Design review: an antibody Fv against a bacterial N-acetyltransferase

Target sequence: MIQFVMELENKRVVAYDHQKVIGEVTFSPSPTLWIADHTEVDPSYKGQRIGNQMVQKLVEEARKEGVKILPLCPFAAAEFKKNPSYGDVLK

Starting Fv: VH: QVQLQQSGADLVRPGASVKLSCTASGFTVSNTYMHWVKQRPEQGLEWIGRIIHGVGMTKYAPKFQDKATLTADTSSNTAYLQLSSLTSEDTAVYYCGRGSPIDSWGQGTTLTVSS VL: DIVMTQSQKLMSTSVGDRVSITCKASQIVVRRVAWYQQKPGQSPKPLIYLASSRHTGVPDRFTGSGSGTDFTLTINNVQSDDLADYFCLQYFDLPYTFGAGTKLELK

Here is the predicted structure of the unmutated complex.
Amino acid sequence: MIQFVMELENKRVVAYDHQKVIGEVTFSPSPTLWIADHTEVDPSYKGQRIGNQMVQKLVEEARKEGVKILPLCPFAAAEFKKNPSYGDVLK
Amino acid sequence: QVQLQQSGADLVRPGASVKLSCTASGFTVSNTYMHWVKQRPEQGLEWIGRIIHGVGMTKYAPKFQDKATLTADTSSNTAYLQLSSLTSEDTAVYYCGRGSPIDSWGQGTTLTVSS
Amino acid sequence: DIVMTQSQKLMSTSVGDRVSITCKASQIVVRRVAWYQQKPGQSPKPLIYLASSRHTGVPDRFTGSGSGTDFTLTINNVQSDDLADYFCLQYFDLPYTFGAGTKLELK
């Protein structure tokens, strides 16, 4: 079972397959804005929507914290375009 | 392709201010990190700060907080570094860069502060 | 501030050798390390980001590795064109900081 974890002190959302890191979305946090600047997924997990679920987790965590997201990385930007429901946290 | 063209070398007196420019082509300056970096032979590379102009966010290294001002102009697609109260310690090559981390560098601008 | 230490200032090598340039962070930087090449009179050129990812156009003989605090740029099959200064950068926490550089020269 793949788990998606906010690691705020490591400035990333991480996907774990048990204890193995298989993907991350890195961001630059500030009190009002998180700047998502890179998305990477282990190629052997291609087609399992790992990137999509990491961005979803980032959005959920931003809602909890009351912050906006600036999706600078191309993958994250595309996810925000595909999902108008993320618009409440889009900067 | 992606290019950053910096303003030419400048010679200025102590106590003056100067504004260095960095004009982008191949991307929009307001939609990315734009950085400035200082290089001196004995002190190496020093990160001055970054700006994301489109969201009005600017961050500075503490040692440059009262020395440098980063701005940008979307209509000219240009980022600027203003340096105030110039001293001989400000003599350096200044680079602009884009990205996180910097993935494209300007050619550098040599600033000489001479009494 | 996070200090990036490149313990070797100068390294001498021969064409065809394998060279490893090290960079140690004063704290964990969660793989937000980049490597740059700079030749005399030129601006830095990007080589590696996220500790191990090559920028477009960078030859496969440049390899980045490491995690935590210890990072390495390895140049396999050194070419004469690789004569340059090499700098690491951490971009995990502000202010971003560079190592002091390692000069690579050919014997």

The site is mostly β-strand. Its polar part runs from Asn10 and Lys11 across Thr26 and Ser28 to Asp37, His38 and Glu40, beside a hydrophobic patch of Leu33, Ile35, Leu70 and Leu72. Binder residues are marked VH or VL and numbered sequentially along each chain; unmarked residues are the target's. All structures and outcomes here are computed, not measured in an assay. Each candidate is built on the baseline, the best design so far.

1. VH Y33W, VH S100G and VL S53G are predicted to compromise affinity severely. In the baseline, VH Tyr33 hydrogen-bonds to Ser28 and rests on Ile35 and Leu72, VH Ser100 lies against Asp37, and VL Ser53 grazes Glu40. Tryptophan adds bulk and lacks the hydroxyl, while the glycines remove side chains. The candidate has no reliable pose, and the three effects cannot be separated.

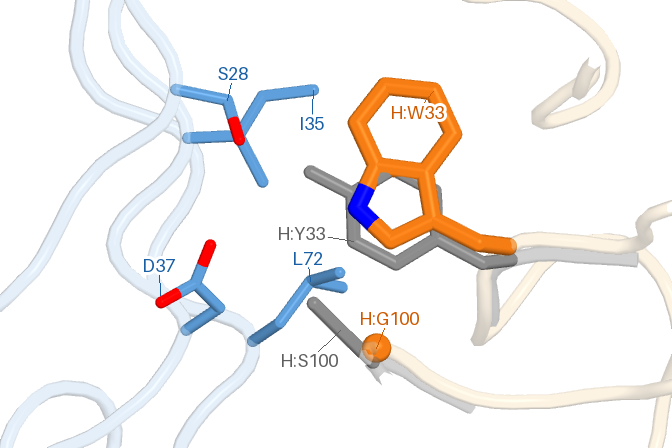
VH Y33W and S100G near Ser28, Ile35, Asp37 and Leu72, with old side chains gray, new ones orange and target residues blue. Dashes in these pictures mark polar contacts in a single prediction; the text counts only contacts that most of the models share.

2. With VL Y49R and D93Y, modelled binding moves sharply downward. The framework arginine sits closer against His38 than the tyrosine did, but VL Tyr93 cannot replace the aspartate's salt bridge to Lys11. VH Ile52 also leaves Leu70. The lost charge pair is a plausible cause.

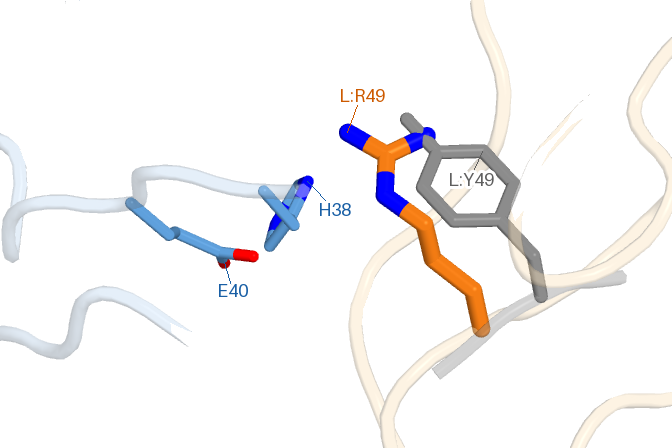
VL Y49R beside His38 and Glu40.

3. If VL R32G and Y49K go ahead, the baseline is expected to be much the better binder. VL Arg32 hydrogen-bonds to the backbone of Asn10 and Lys11 and lies along Lys11 and Thr26, which glycine cannot do. VL Tyr49 only brushes His38. No dependable pose emerges, and the arginine looks the greater loss.

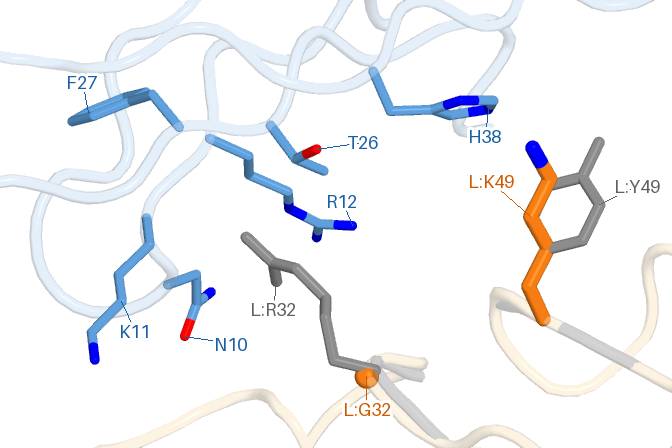
VL R32G and Y49K, laid onto the earlier pose, with Asn10, Lys11, Thr26 and His38.

4. VH R50K with VL R32Q is computed to weaken affinity greatly, leaving the pose uncertain. The first swap keeps the charge at a marginal contact with Ser28. Glutamine can donate hydrogen bonds, but may be too short to reach the Asn10 and Lys11 backbone as VL Arg32 does.

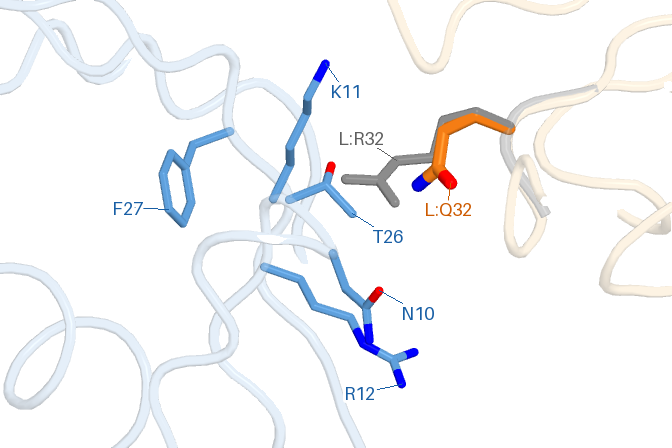
VL R32Q, laid onto the earlier pose, with Asn10, Lys11 and Thr26.

5. Predicted binding falls after VH N31D and VL F92L. VH position 31 skims Leu72 either way. VL Leu92 keeps the backbone hydrogen bond to Lys11 but loses the ring's packing against Asn10 and Lys11, which probably matters more. A new salt bridge from VL Arg31 to Glu40 does not make up the difference.

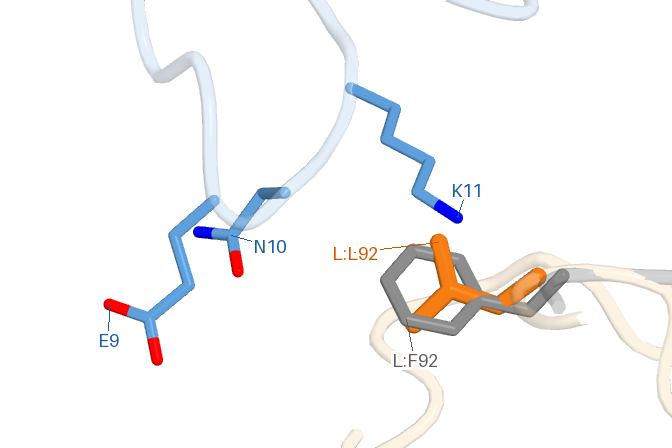
VL F92L next to Glu9, Asn10 and Lys11.

6. Making VH Y33S and S100Y should leave the baseline far ahead as a binder. VH Tyr100 touches Asp37 as the serine did, and VH Ile52 gains Leu72. VH Ser33, however, loses the tyrosine's hold on Ser28, Ile35 and Leu72, presumably leaving a gap where the polar and hydrophobic surfaces meet.

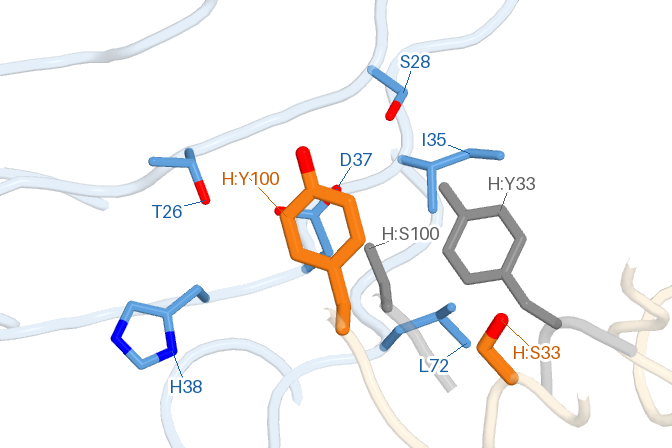
VH Y33S and S100Y among Ser28, Ile35, Asp37 and Leu72.

7. VH P101M and VL S53K boost predicted affinity. In CDR-H3, methionine reaches His38 where proline had no lasting contact. In CDR-L2, the longer, positive lysine turns a glancing contact with Glu40 into a salt bridge, and VL Leu50 now also meets Glu40. Either swap could contribute, and both enter the baseline.

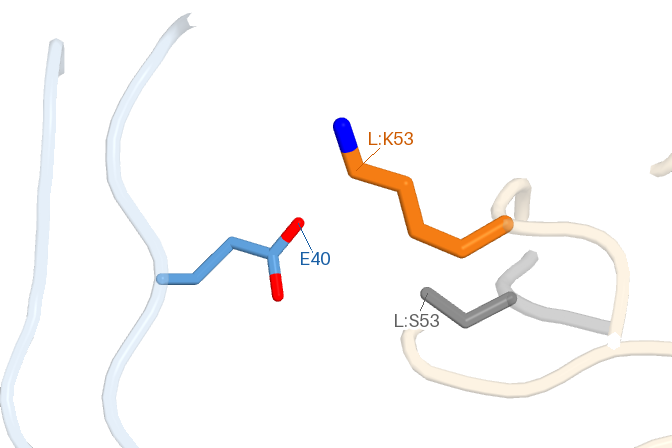
VL S53K and Glu40.

8. After VH S100H and VL Y49I, modelled binding moves neither up nor down. Histidine adds a hydrogen bond to Asp37, while isoleucine gives up faint contacts with His38 and Glu40, and VH Ile52 slips off Ile35. Gains and losses may cancel. The baseline stays.

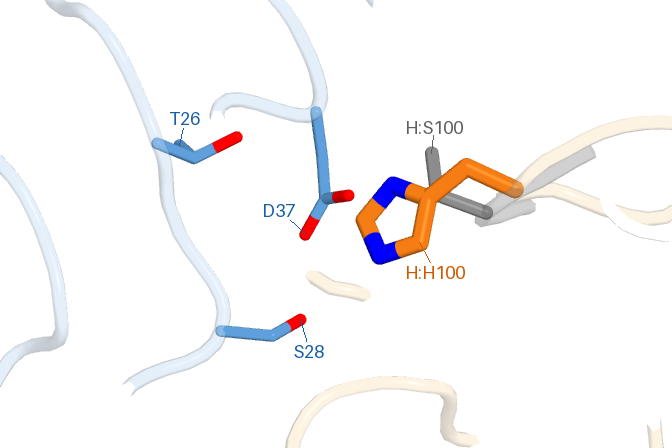
VH S100H with Thr26, Ser28 and Asp37.

9. With VH V55P, VL Y49E and VL D93Y, the baseline is predicted to bind far better. Proline constrains the loop where VH Val55 meets Leu70 and Lys91, glutamate brings negative charge near Glu40, and tyrosine again removes Lys11's partner. Any could explain why the candidate finds no trustworthy pose.

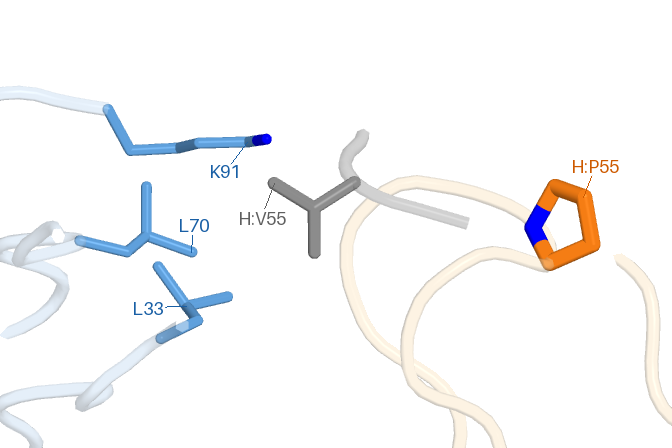
VH V55P, laid onto the earlier pose, with Leu33, Leu70 and Lys91.

10. VH T58V and S100Y raise computed affinity. VH position 58 stays off the target, while the tyrosine ring spans Asp37 and His38 where serine met only Asp37. That wider contact may help, although an indirect effect of valine is possible. Both swaps are kept. This also points to VH Y33S as the likely problem in candidate 6.

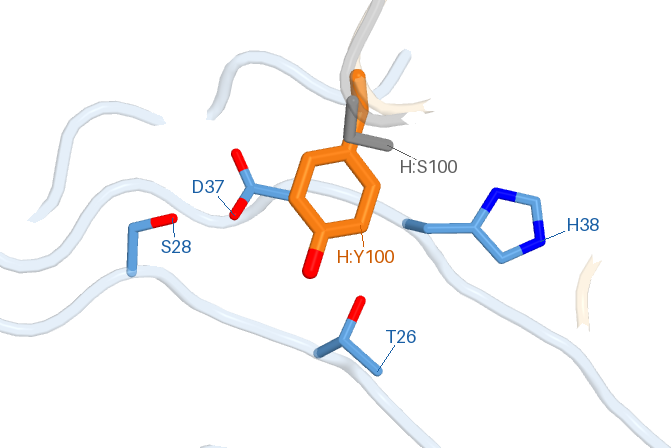
VH S100Y with Thr26, Ser28, Asp37 and His38.

11. Predicted binding holds about level after VH I52V, VH Y100H and VL L50Q. The shorter valine loosens contact with the hydrophobic patch, histidine trades His38 for a hydrogen bond to Asp37, and glutamine leaves Glu40 to bond with Glu24 and touch His38. VH Arg50 gains a bond to Ser28, and VH Tyr33 replaces VH Met57 on Ile35. New polar contacts seem to offset lost packing, and the baseline is unchanged.

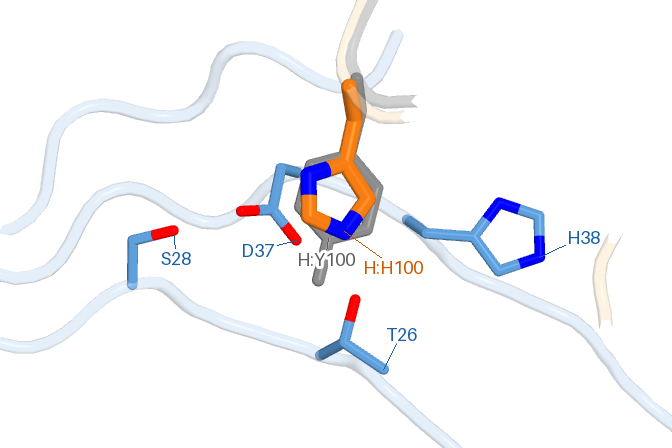
VH Y100H with Thr26, Ser28, Asp37 and His38.

12. If VL V30A and D93P are made, the baseline is expected to remain much the stronger binder. Alanine shortens the side chain that covers Asn10, and proline removes the salt bridge to Lys11 while restricting CDR-L3. Both disturb the same end of the site, which may be why no clear pose forms.

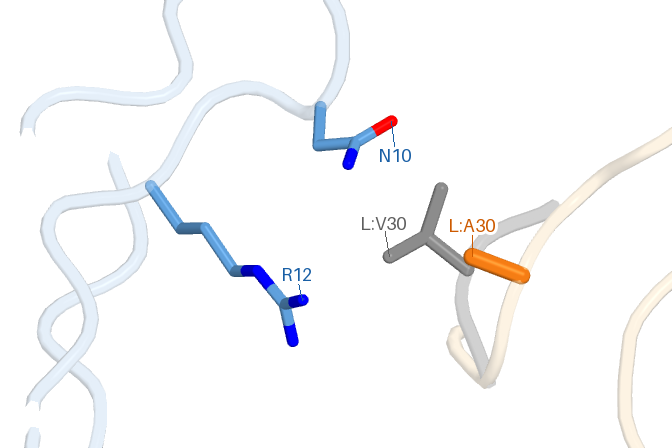
VL V30A, laid onto the earlier pose, near Asn10 and Arg12.

13. VH T28S, H53A and Y100T are predicted to improve affinity. The first two positions make no sustained target contact before or after. Threonine gives up His38 but stays against Asp37 and hydrogen-bonds to its backbone. VH Arg50 bonds to Ser28, VH Tyr33 gains Ile35, and VH Met57 shifts from Ile35 to Leu33. The backbone bond may contribute, though no swap is isolated. All three join the baseline.

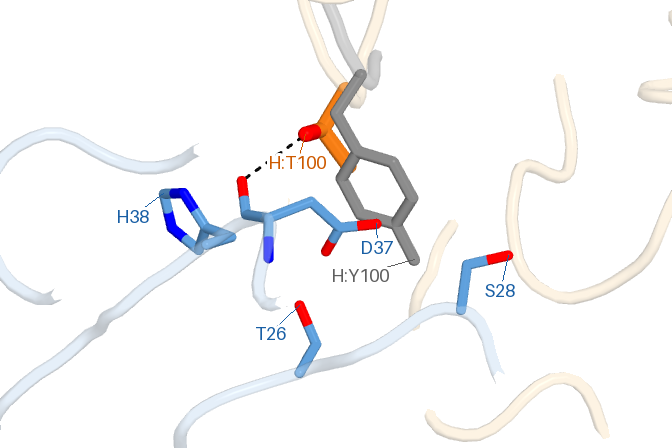
VH Y100T with Thr26, Ser28, Asp37 and His38.

14. Modelled binding drops steeply after VH T100S and VL R32N, and the pose becomes unreliable. Serine keeps a hydroxyl and served in earlier baselines, so asparagine is the likelier cause. It probably cannot reach the Asn10 backbone and Thr26 as VL Arg32 does, despite that arginine's proximity to the like-charged Arg12.

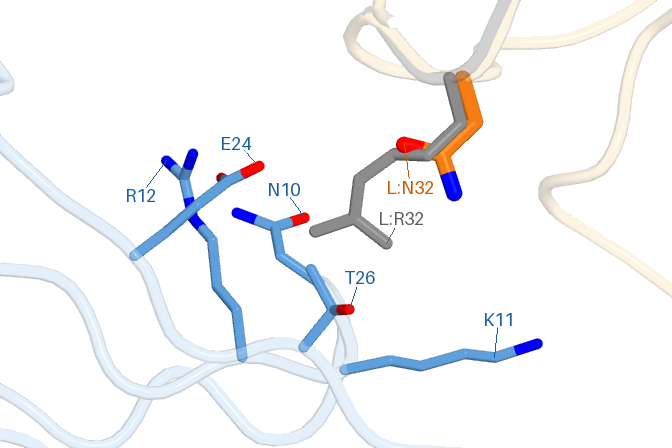
VL R32N, laid onto the earlier pose, with Asn10, Arg12 and Thr26.

15. With VH T100W, VL L50F and VL F92L, the baseline is computed to bind far better. Tryptophan covers Thr26, Asp37 and His38 and hydrogen-bonds to Asp37, but the threonine's backbone bond goes. VL Phe50 leaves Glu40 and only grazes Glu24, and VL Leu92 loses Asn10. VH Met101 comes off His38, and VH Met57 replaces VH Tyr33 on Ile35. The two larger side chains may crowd their neighbours.

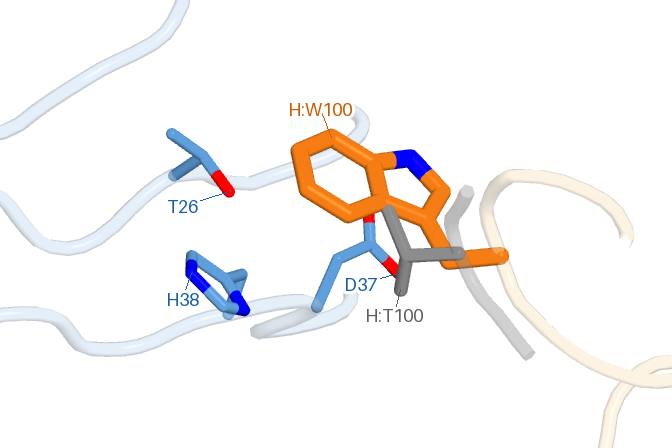
VH T100W with Thr26, Asp37 and His38.

Candidate 13 is the best overall, with a confidently modelled interface and far better predicted binding than the start. It carries VH T28S, H53A, T58V, S100T and P101M, plus VL S53K.

Final Fv: VH: QVQLQQSGADLVRPGASVKLSCTASGFSVSNTYMHWVKQRPEQGLEWIGRIIAGVGMVKYAPKFQDKATLTADTSSNTAYLQLSSLTSEDTAVYYCGRGTMIDSWGQGTTLTVSS VL: DIVMTQSQKLMSTSVGDRVSITCKASQIVVRRVAWYQQKPGQSPKPLIYLASKRHTGVPDRFTGSGSGTDFTLTINNVQSDDLADYFCLQYFDLPYTFGAGTKLELK

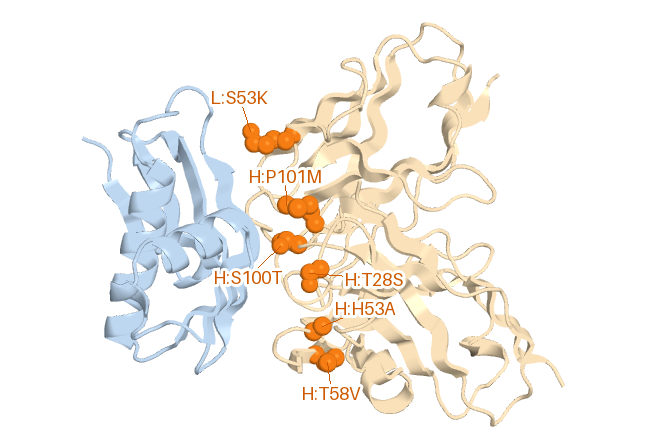
The final complex, with the target pale blue, the binder pale orange and side chains that differ from the start as orange spheres.

The predictions favor a binder that holds both ends of the site. At Asn10 and Lys11, they favor a long hydrogen-bond donor in VL Arg32, an aromatic ring in VL Phe92 and an acid in VL Asp93. The hydrophobic patch suits VH Tyr33, which also bonds to Asp37 in the final model, supported by nonpolar VH Ile52, Val55 and Met57. Between the ends, the favored set is VH Arg50 at Ser28, a compact hydroxyl in VH Thr100 at Asp37, flexible VH Met101 on His38 and positive VL Lys53 at Glu40. VH position 100 also tolerates tyrosine and histidine.

The predictions argue against replacing VH Tyr33, shortening VL Arg32, dropping the ring of VL Phe92 or removing the charge of VL Asp93. Every candidate that does so fares worse, though always alongside other swaps, so each of these cautions is an inference.